The target was a type III toxin-antitoxin system ToxN/AbiQ family toxin from Paenibacillus.

Target sequence: MEKILNELKFYKVSDDYINFLRKHDTGVQMNASNNKTRPYVGILLRINEHDYYAPLSSYKPKFQKKNATFAKIYNNSEQDPVSVIKFNCMIPILSSEFTYIDFALEEKQYSALLQAEYEYIKSNQDDFLKQAENLYTKVNKGNRFLVSRSCNFKLLENIYKDFEKTT

Starting minibinder sequence: NVYDQDDEISDLLNYLESQGYSSAEIMAKLREMIAAAKATGEYEERKLFFDGLESYVDDYDEKNQ

Backbone model:
């Protein structure tokens, strides 16, 4: 089941797809509408042929305290987190609905942020994979603490392929 | 590890619900436990557990402003 993850990539996901998922599960993150599309990191976890991608989010004070639903991402300074990867909001994504993010094509300051996030995530892949797997398992077993704050992974697995592609 | 604490938190929540407490009453009890733990120093002895409880209460408060 476990794969060697040599090709970590960041993706943008279509607004229509995210909105479709959110109609079924409000735990799915908003796709940041006016300024930048939220990056998703993948493939983070493959379970039963469902490929999970986890969103990145800006660091906020509420992430100061560690818990199982996310991991802090640091640049080279190691003192100040720049963002978080939110495993609790990971979703299956149809290949028709994402676009690879080429960091070189982004505005320079944002490109540097993405590159720093990439290097940190790559360096911590094994730990992040384990955290995502544990979260998936415990949510699906009904852990009340994690269920209340995570996407309904089984529900999303049952419906995400129903999304119809537009021309 | 973090997942051992998540299970313990889940068990606590299930126990309180089984005692007939409402969601608001559960939050009140969690806040009392957190405050007591801070006052006695137990919070730092079991930091992952209490960080989890505090995050759970914070999420509830955020949803129910």

All structures and binding effects here were predicted by a model, and experiments might show something different.

## Mutant 1: D6L

D6L was predicted to bind worse than the starting design. In the binder's first helix, Asp6 had rested against target Phe145 and Leu146, with a backbone hydrogen bond to Asn143. Leucine might seem suited to those hydrophobic neighbours, but the mutant could not be placed reliably, possibly because the site was too tight for it.

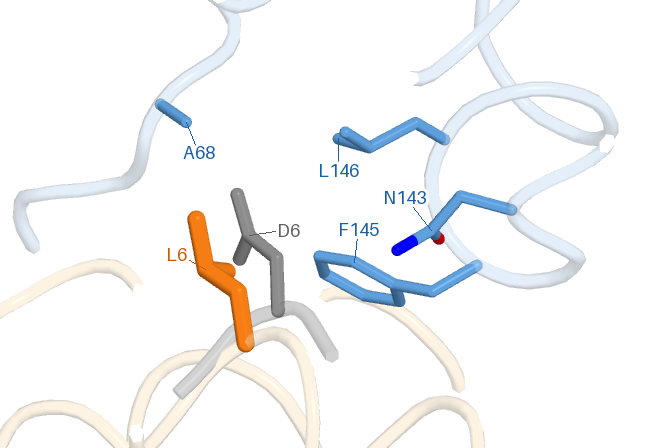
D6L is overlaid on the earlier pose near Asn143, Phe145 and Leu146, with the old side chain gray, the new one orange and target residues blue. Throughout, dashed lines are the polar contacts of just the one model drawn; the description keeps to bonds found in a majority of the models.

## Mutant 2: Y3H/I26D

Y3H/I26D was a poorer predicted binder than the starting design, which remained the working design. Binder Tyr3 had lain against target Ala68, Gln131, Asn134 and Lys138 and hydrogen-bonded to the Gln131 backbone, while Ile26 in helix 2 only grazed target Arg144. Histidine's smaller, more polar ring may have covered Tyr3's patch less well, but the binding mode was uncertain and neither change was tested alone.

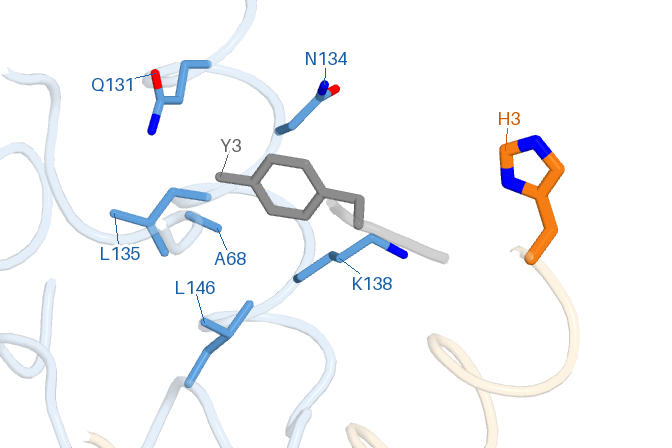
Y3H is overlaid on the earlier pose beside target Ala68, Gln131, Asn134 and Lys138.

## Mutant 3: N14Q/E62F

The pair N14Q/E62F was predicted to bind worse than the working design. Binder Asn14 in helix 1 had only brushed target Arg144, and Glu62 in helix 3 had only brushed target Lys62. Such slight contacts did not explain the loss, and the mutant gave no dependable complex to inspect.

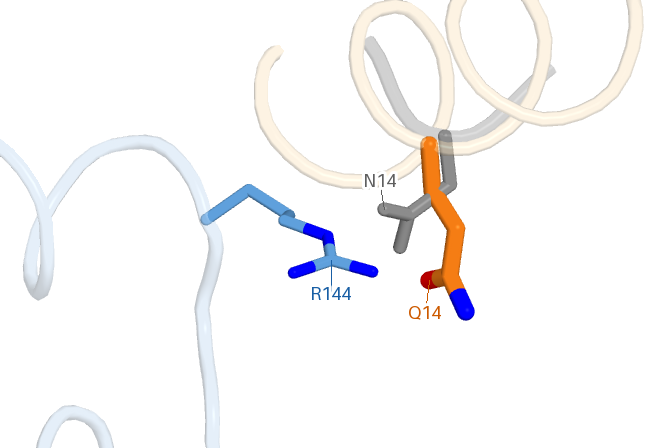
N14Q is shown with target Arg144.

## Mutant 4: S10H/E54W

S10H/E54W made a poorer predicted binder, with no well-defined position on the target. Binder Ser10 had sat against target Asn143 and hydrogen-bonded to the Arg144 backbone, and Glu54 in helix 3 had formed a salt bridge with target Lys65. Histidine may have crowded the target loop, and tryptophan had no charge to pair with lysine. Either could have been responsible.

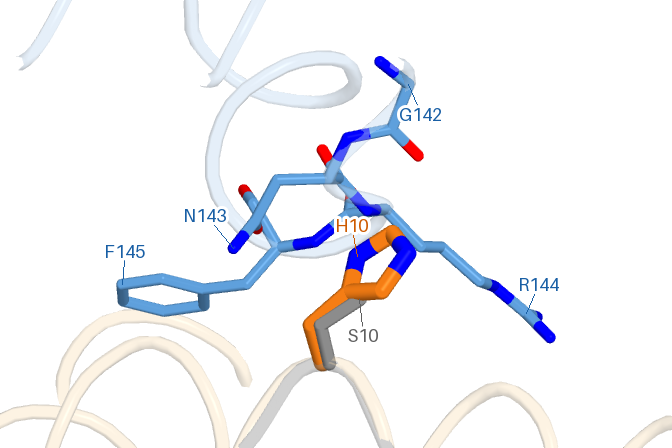
S10H is overlaid on the earlier pose next to target Asn143, Arg144 and Phe145.

## Mutant 5: Y3F

Y3F was predicted to bind about as well as the working design and was not kept. It preserved the aromatic ring that had lain against target Gln131, Asn134 and Lys138, removing only the hydroxyl. The ring may therefore have been the more useful part, although the mutant's placement was too uncertain to confirm this.

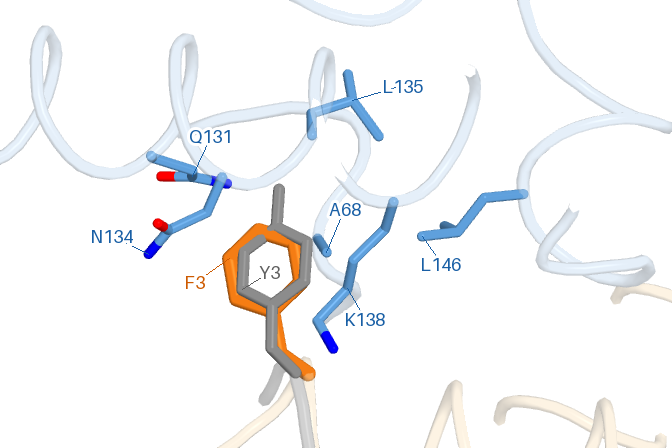
Y3F appears among target Ala68, Gln131, Asn134 and Lys138.

## Mutant 6: L13A/E17D

With L13A/E17D, the design was predicted to bind worse. Binder Leu13 had packed against target Arg144 and Phe145, and Glu17, one helical turn along, had formed a salt bridge with Arg144. Alanine removed most of the nonpolar side chain and aspartate shortened the acid's reach, but no trustworthy pose emerged to show which mattered.

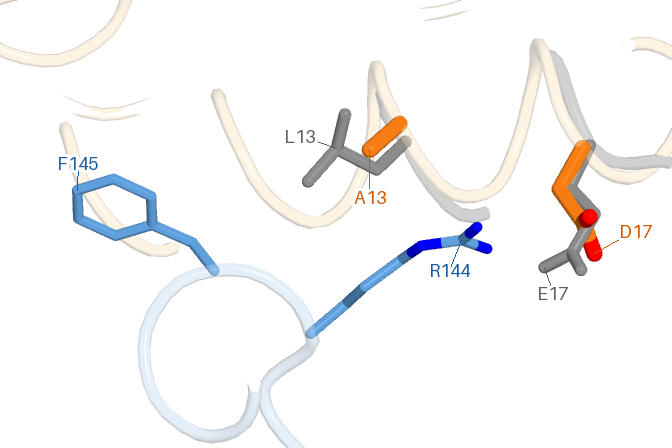
L13A and E17D are shown with target Arg144 and Phe145.

## Mutant 7: E17D

E17D alone was neither a better nor a poorer predicted binder, and Glu17 was retained. The shorter acid still made the salt bridge to target Arg144, though binder Glu54 lost its packing against target Lys65. This suggested that the previous mutant had suffered mainly from losing the Leu13 side chain.

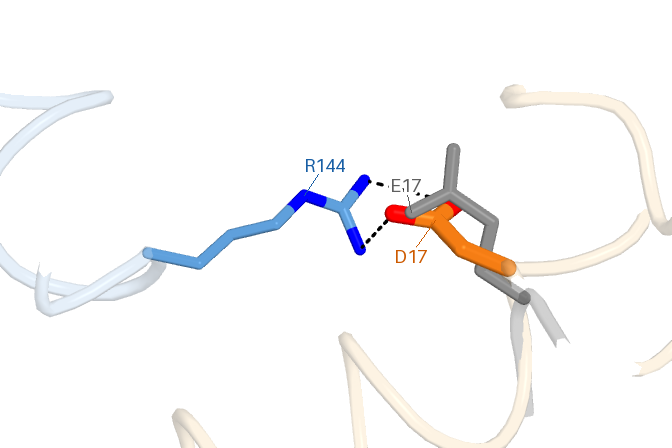
E17D is shown beside target Arg144.

## Mutant 8: D6M

D6M was predicted to bind worse than the working design. Methionine is flexible and often suits hydrophobic partners such as target Phe145 and Leu146, against which binder Asp6 had packed. Yet, as with leucine, no convincing complex formed, again suggesting limited room.

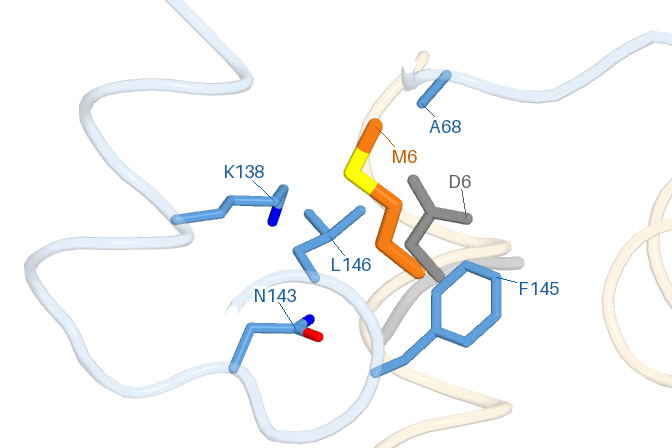
D6M is overlaid on the earlier pose near target Asn143, Phe145 and Leu146.

## Mutant 9: Y43E

Y43E was predicted to bind much like the working design and was set aside. Tyr43, in a binder loop, had made only glancing contact with target Lys65. Glutamate could in principle pair with that lysine, but it formed no lasting contact, so the position seemed peripheral.

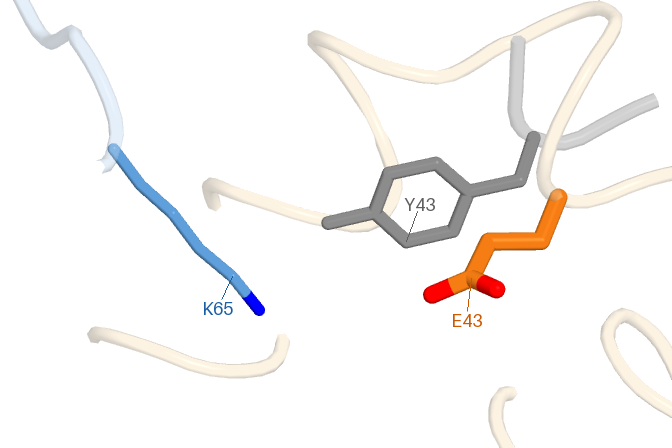
Y43E is shown with target Lys65.

## Mutant 10: S10K

S10K was a poorer predicted binder, and its pose was unresolved. Serine's short hydroxyl side chain had fitted against target Asn143 and the Arg144 backbone. Lysine, like the histidine tried earlier, was probably too large for this close approach, and it also brought positive charge near target Lys138 and Arg144.

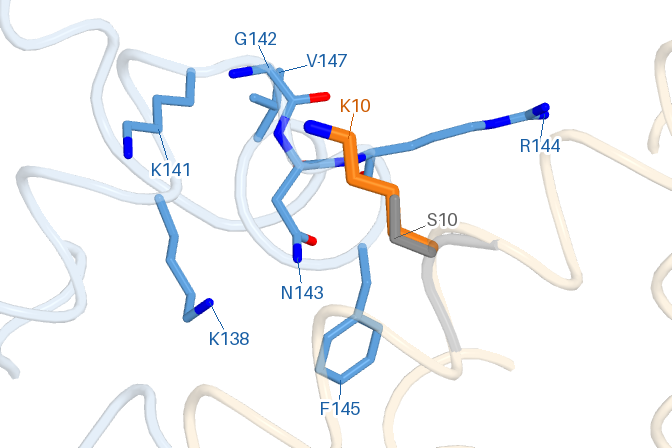
S10K is overlaid on the earlier pose near target Lys138, Asn143 and Arg144.

## Mutant 11: D11A

D11A was predicted to bind better and became the working design. Neither aspartate nor alanine at this helix 1 position touched the target consistently, so contacts did not account for the gain. Alanine favors helices more than aspartate does and may have steadied the segment carrying binder Ser10 and Leu13.

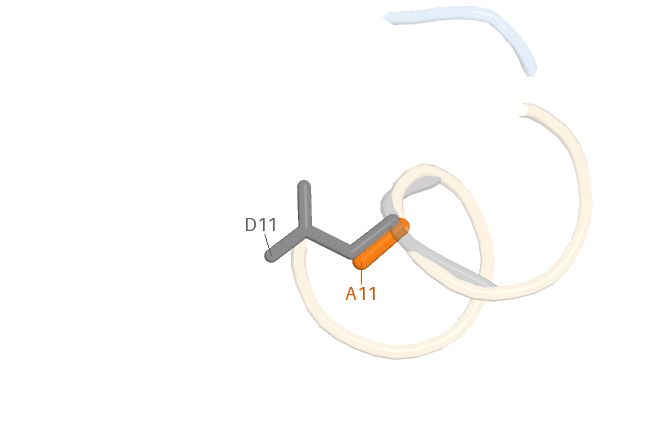
D11A is shown with no target residue close enough to draw.

## Mutant 12: I9M/Y56E

I9M/Y56E was a far poorer predicted binder than the new working design. Binder Ile9 in helix 1 and Tyr56 in helix 3 had both packed against target Phe145, with Tyr56 also touching Ser148. The mutant had no reliable pose. Replacing an aromatic partner of Phe145 with a charged group was a plausible cause, but methionine's share could not be separated.

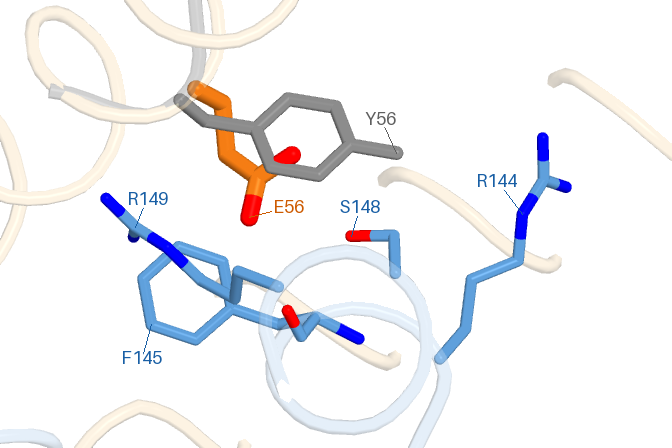
Y56E is overlaid on the earlier pose by target Phe145, Ser148 and Arg149.

## Mutant 13: D59Y

The single change D59Y was predicted to bind far worse. Binder Asp59 in helix 3 had formed a salt bridge with target Arg149, and with tyrosine there the complex became uncertain. Losing the charge pair, perhaps compounded by the ring's bulk, probably loosened this helix's hold.

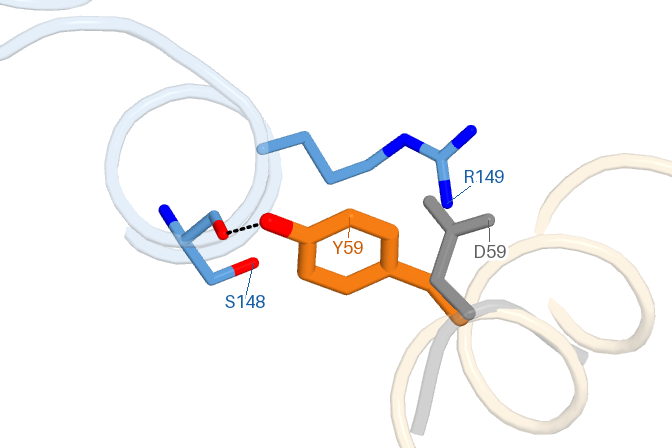
D59Y is shown next to target Ser148 and Arg149.

## Mutant 14: E54Q

E54Q gave a poorer predicted binder. Glutamine has nearly glutamate's shape but no charge, and the salt bridge to target Lys65 gave way to no stable contact. Binder Tyr3 also lost a backbone hydrogen bond to target Lys138, and binder Glu62 a salt bridge to target Lys62. Together with the earlier tryptophan mutant, this suggested that position 54 needed its negative charge.

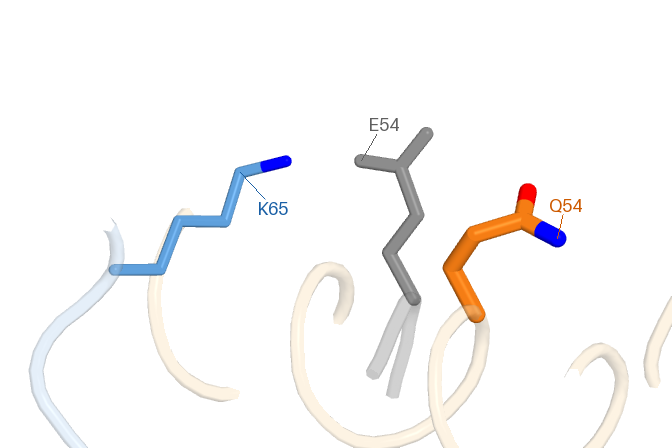
E54Q is shown beside target Lys65.

## Mutant 15: E8L/I26Q

E8L/I26Q was a better predicted binder, and both changes joined D11A in the working design. Where binder Ile26 had only skimmed target Arg144, glutamine's amide made a hydrogen bond to it. Position 8 in helix 1 had no consistent target contact with either side chain. Elsewhere, binder Asp6 gained a salt bridge to target Lys138, Asn14 packed against target Arg144, and Ser55 hydrogen-bonded to target Asn67. Gln26's bond may have helped, but so might an indirect effect of Leu8.

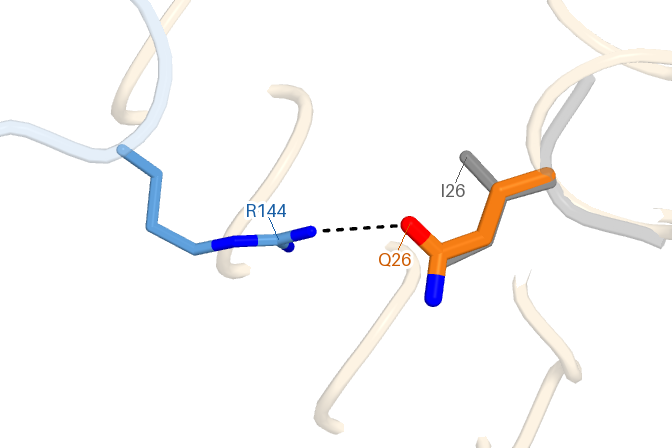
I26Q is shown with target Arg144.

## Mutant 16: D6A

D6A was predicted to bind better than the working design and was carried forward. Alanine gave up the salt bridge to target Lys138 but kept the backbone hydrogen bond to Asn143 and the packing against Phe145 and Leu146. Binder Gln5 gained contacts with target Asn67 and the Lys66 backbone, and Tyr3 traded target Ala68 for Asn134. Binder Leu13 lost contact with target Phe145, as did Asn14 with Arg144. A methyl group probably suited this cramped, partly hydrophobic site better than a carboxylate or the larger leucine and methionine.

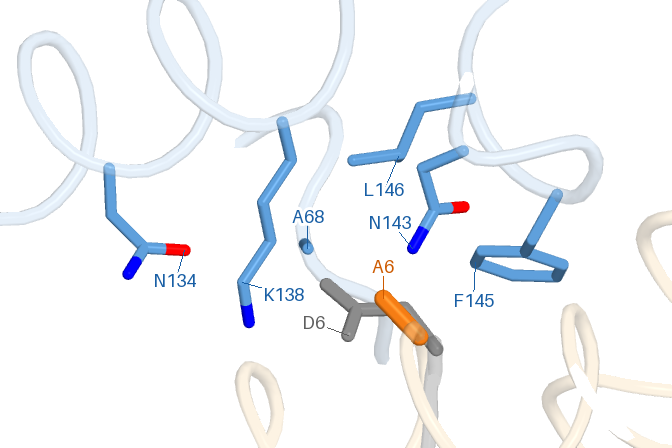
D6A is shown among target Lys138, Asn143, Phe145 and Leu146.

## Mutant 17: A6R

A6R was predicted to bind far worse than the working design and could not be positioned with confidence. Arginine put a long, charged side chain where alanine had tucked against target Phe145 and Leu146. Crowding was the likely reason, possibly with repulsion from the target's basic residues.

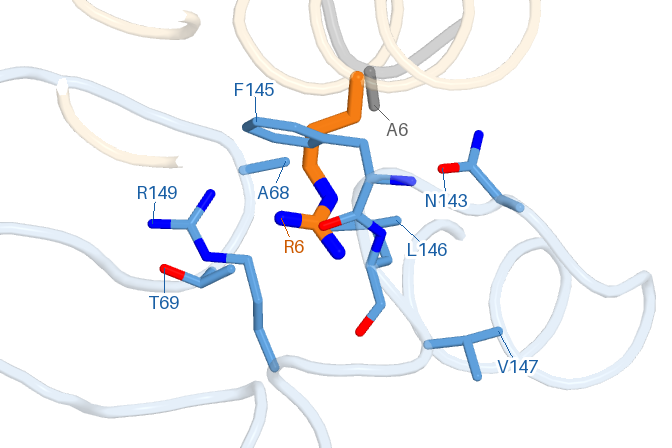
A6R is overlaid on the earlier pose near target Phe145, Leu146 and Arg149.

## Mutant 18: Y3F

Y3F, now in the updated working design, was again predicted to bind about equally well and was not adopted. Phenylalanine lost tyrosine's hydrogen bonds but still packed against target Gln131 and Asn134, adding Ala68, Leu135 and Lys138. Elsewhere, binder Gln5, Ser55 and Tyr56 lost contacts with target Phe145, Asn67 and Arg149, respectively. The broader ring packing may have offset these losses.

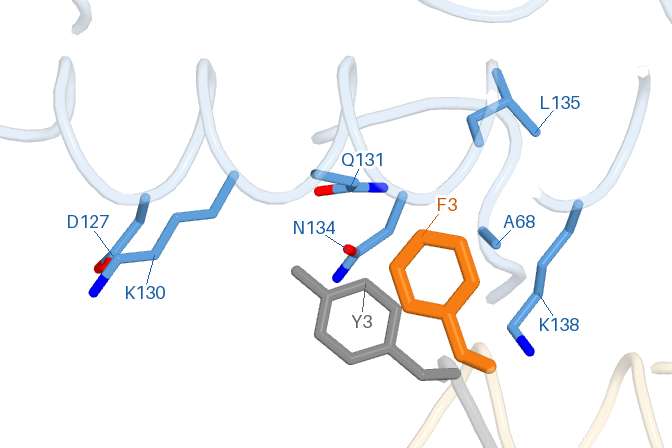
Y3F is shown with target Ala68, Gln131, Asn134, Leu135 and Lys138.

## Mutant 19: A6F/E17Q

A6F/E17Q was a much poorer predicted binder, without a credible pose. Phenylalanine added bulk where binder Ala6 had met target Phe145 and Leu146, and glutamine removed the charge that had paired Glu17 with target Arg144. Crowding would fit the other results at position 6, but the lost salt bridge could also have contributed.

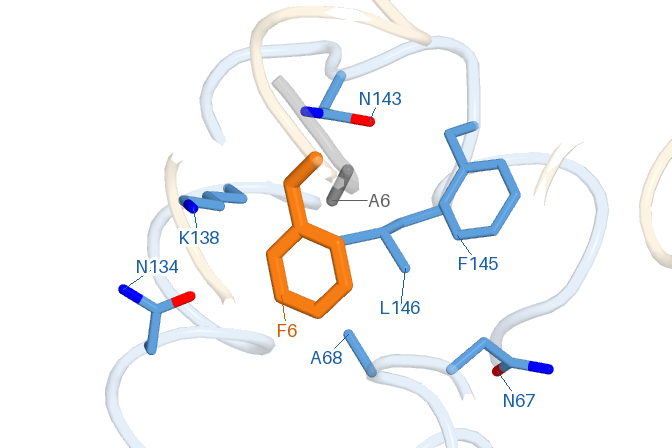
A6F is overlaid on the earlier pose by target Asn143, Phe145 and Leu146.

## The final design and what the target favored

The best design was mutant 16, carrying D6A/E8L/D11A/I26Q. It was predicted to bind far better than the starting design, with a confidently modelled interface.

Final sequence: NVYDQADLISALLNYLESQGYSSAEQMAKLREMIAAAKATGEYEERKLFFDGLESYVDDYDEKNQ

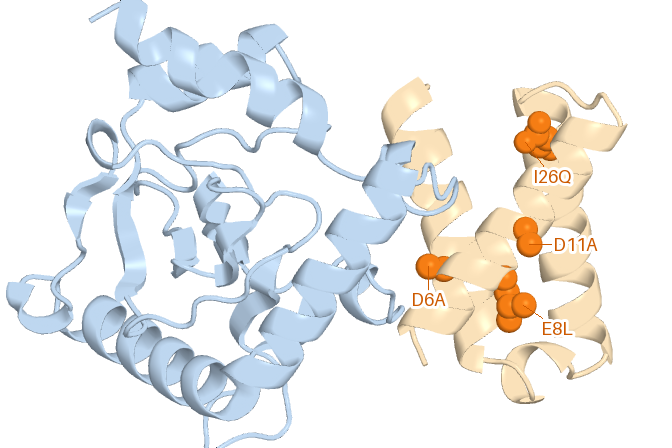
The final complex is shown with the target pale blue, the binder pale orange and the side chains that differ from the start as orange spheres.

The predictions favored a close fit of binder helix 1 against the target loop from Asn143 to Leu146. That meant small side chains, alanine at position 6 and serine at 10, with hydrophobic Ile9 and Leu13 alongside and Tyr56 reaching Phe145 from helix 3. At position 3, either tyrosine or phenylalanine served against target Gln131 and Asn134.

Around this core, the predictions favored acids facing the target's basic residues: Glu54 for Lys65, Asp59 for Arg149, and glutamate or aspartate at 17 for Arg144. Binder Asp7 and Asp58 also paired with target Lys138 and Lys65, though neither was varied. Off the interface, helix-friendly alanine at 11 was favored, while Leu8 and the hydrogen-bonding Gln26 were supported only as a pair.

The clearest things to avoid were bulky or positive side chains at positions 6 and 10 and loss of the acids at 54 and 59. Shrinking Leu13 or putting a charge at 56 also looked unfavorable, though both were tried only alongside another change.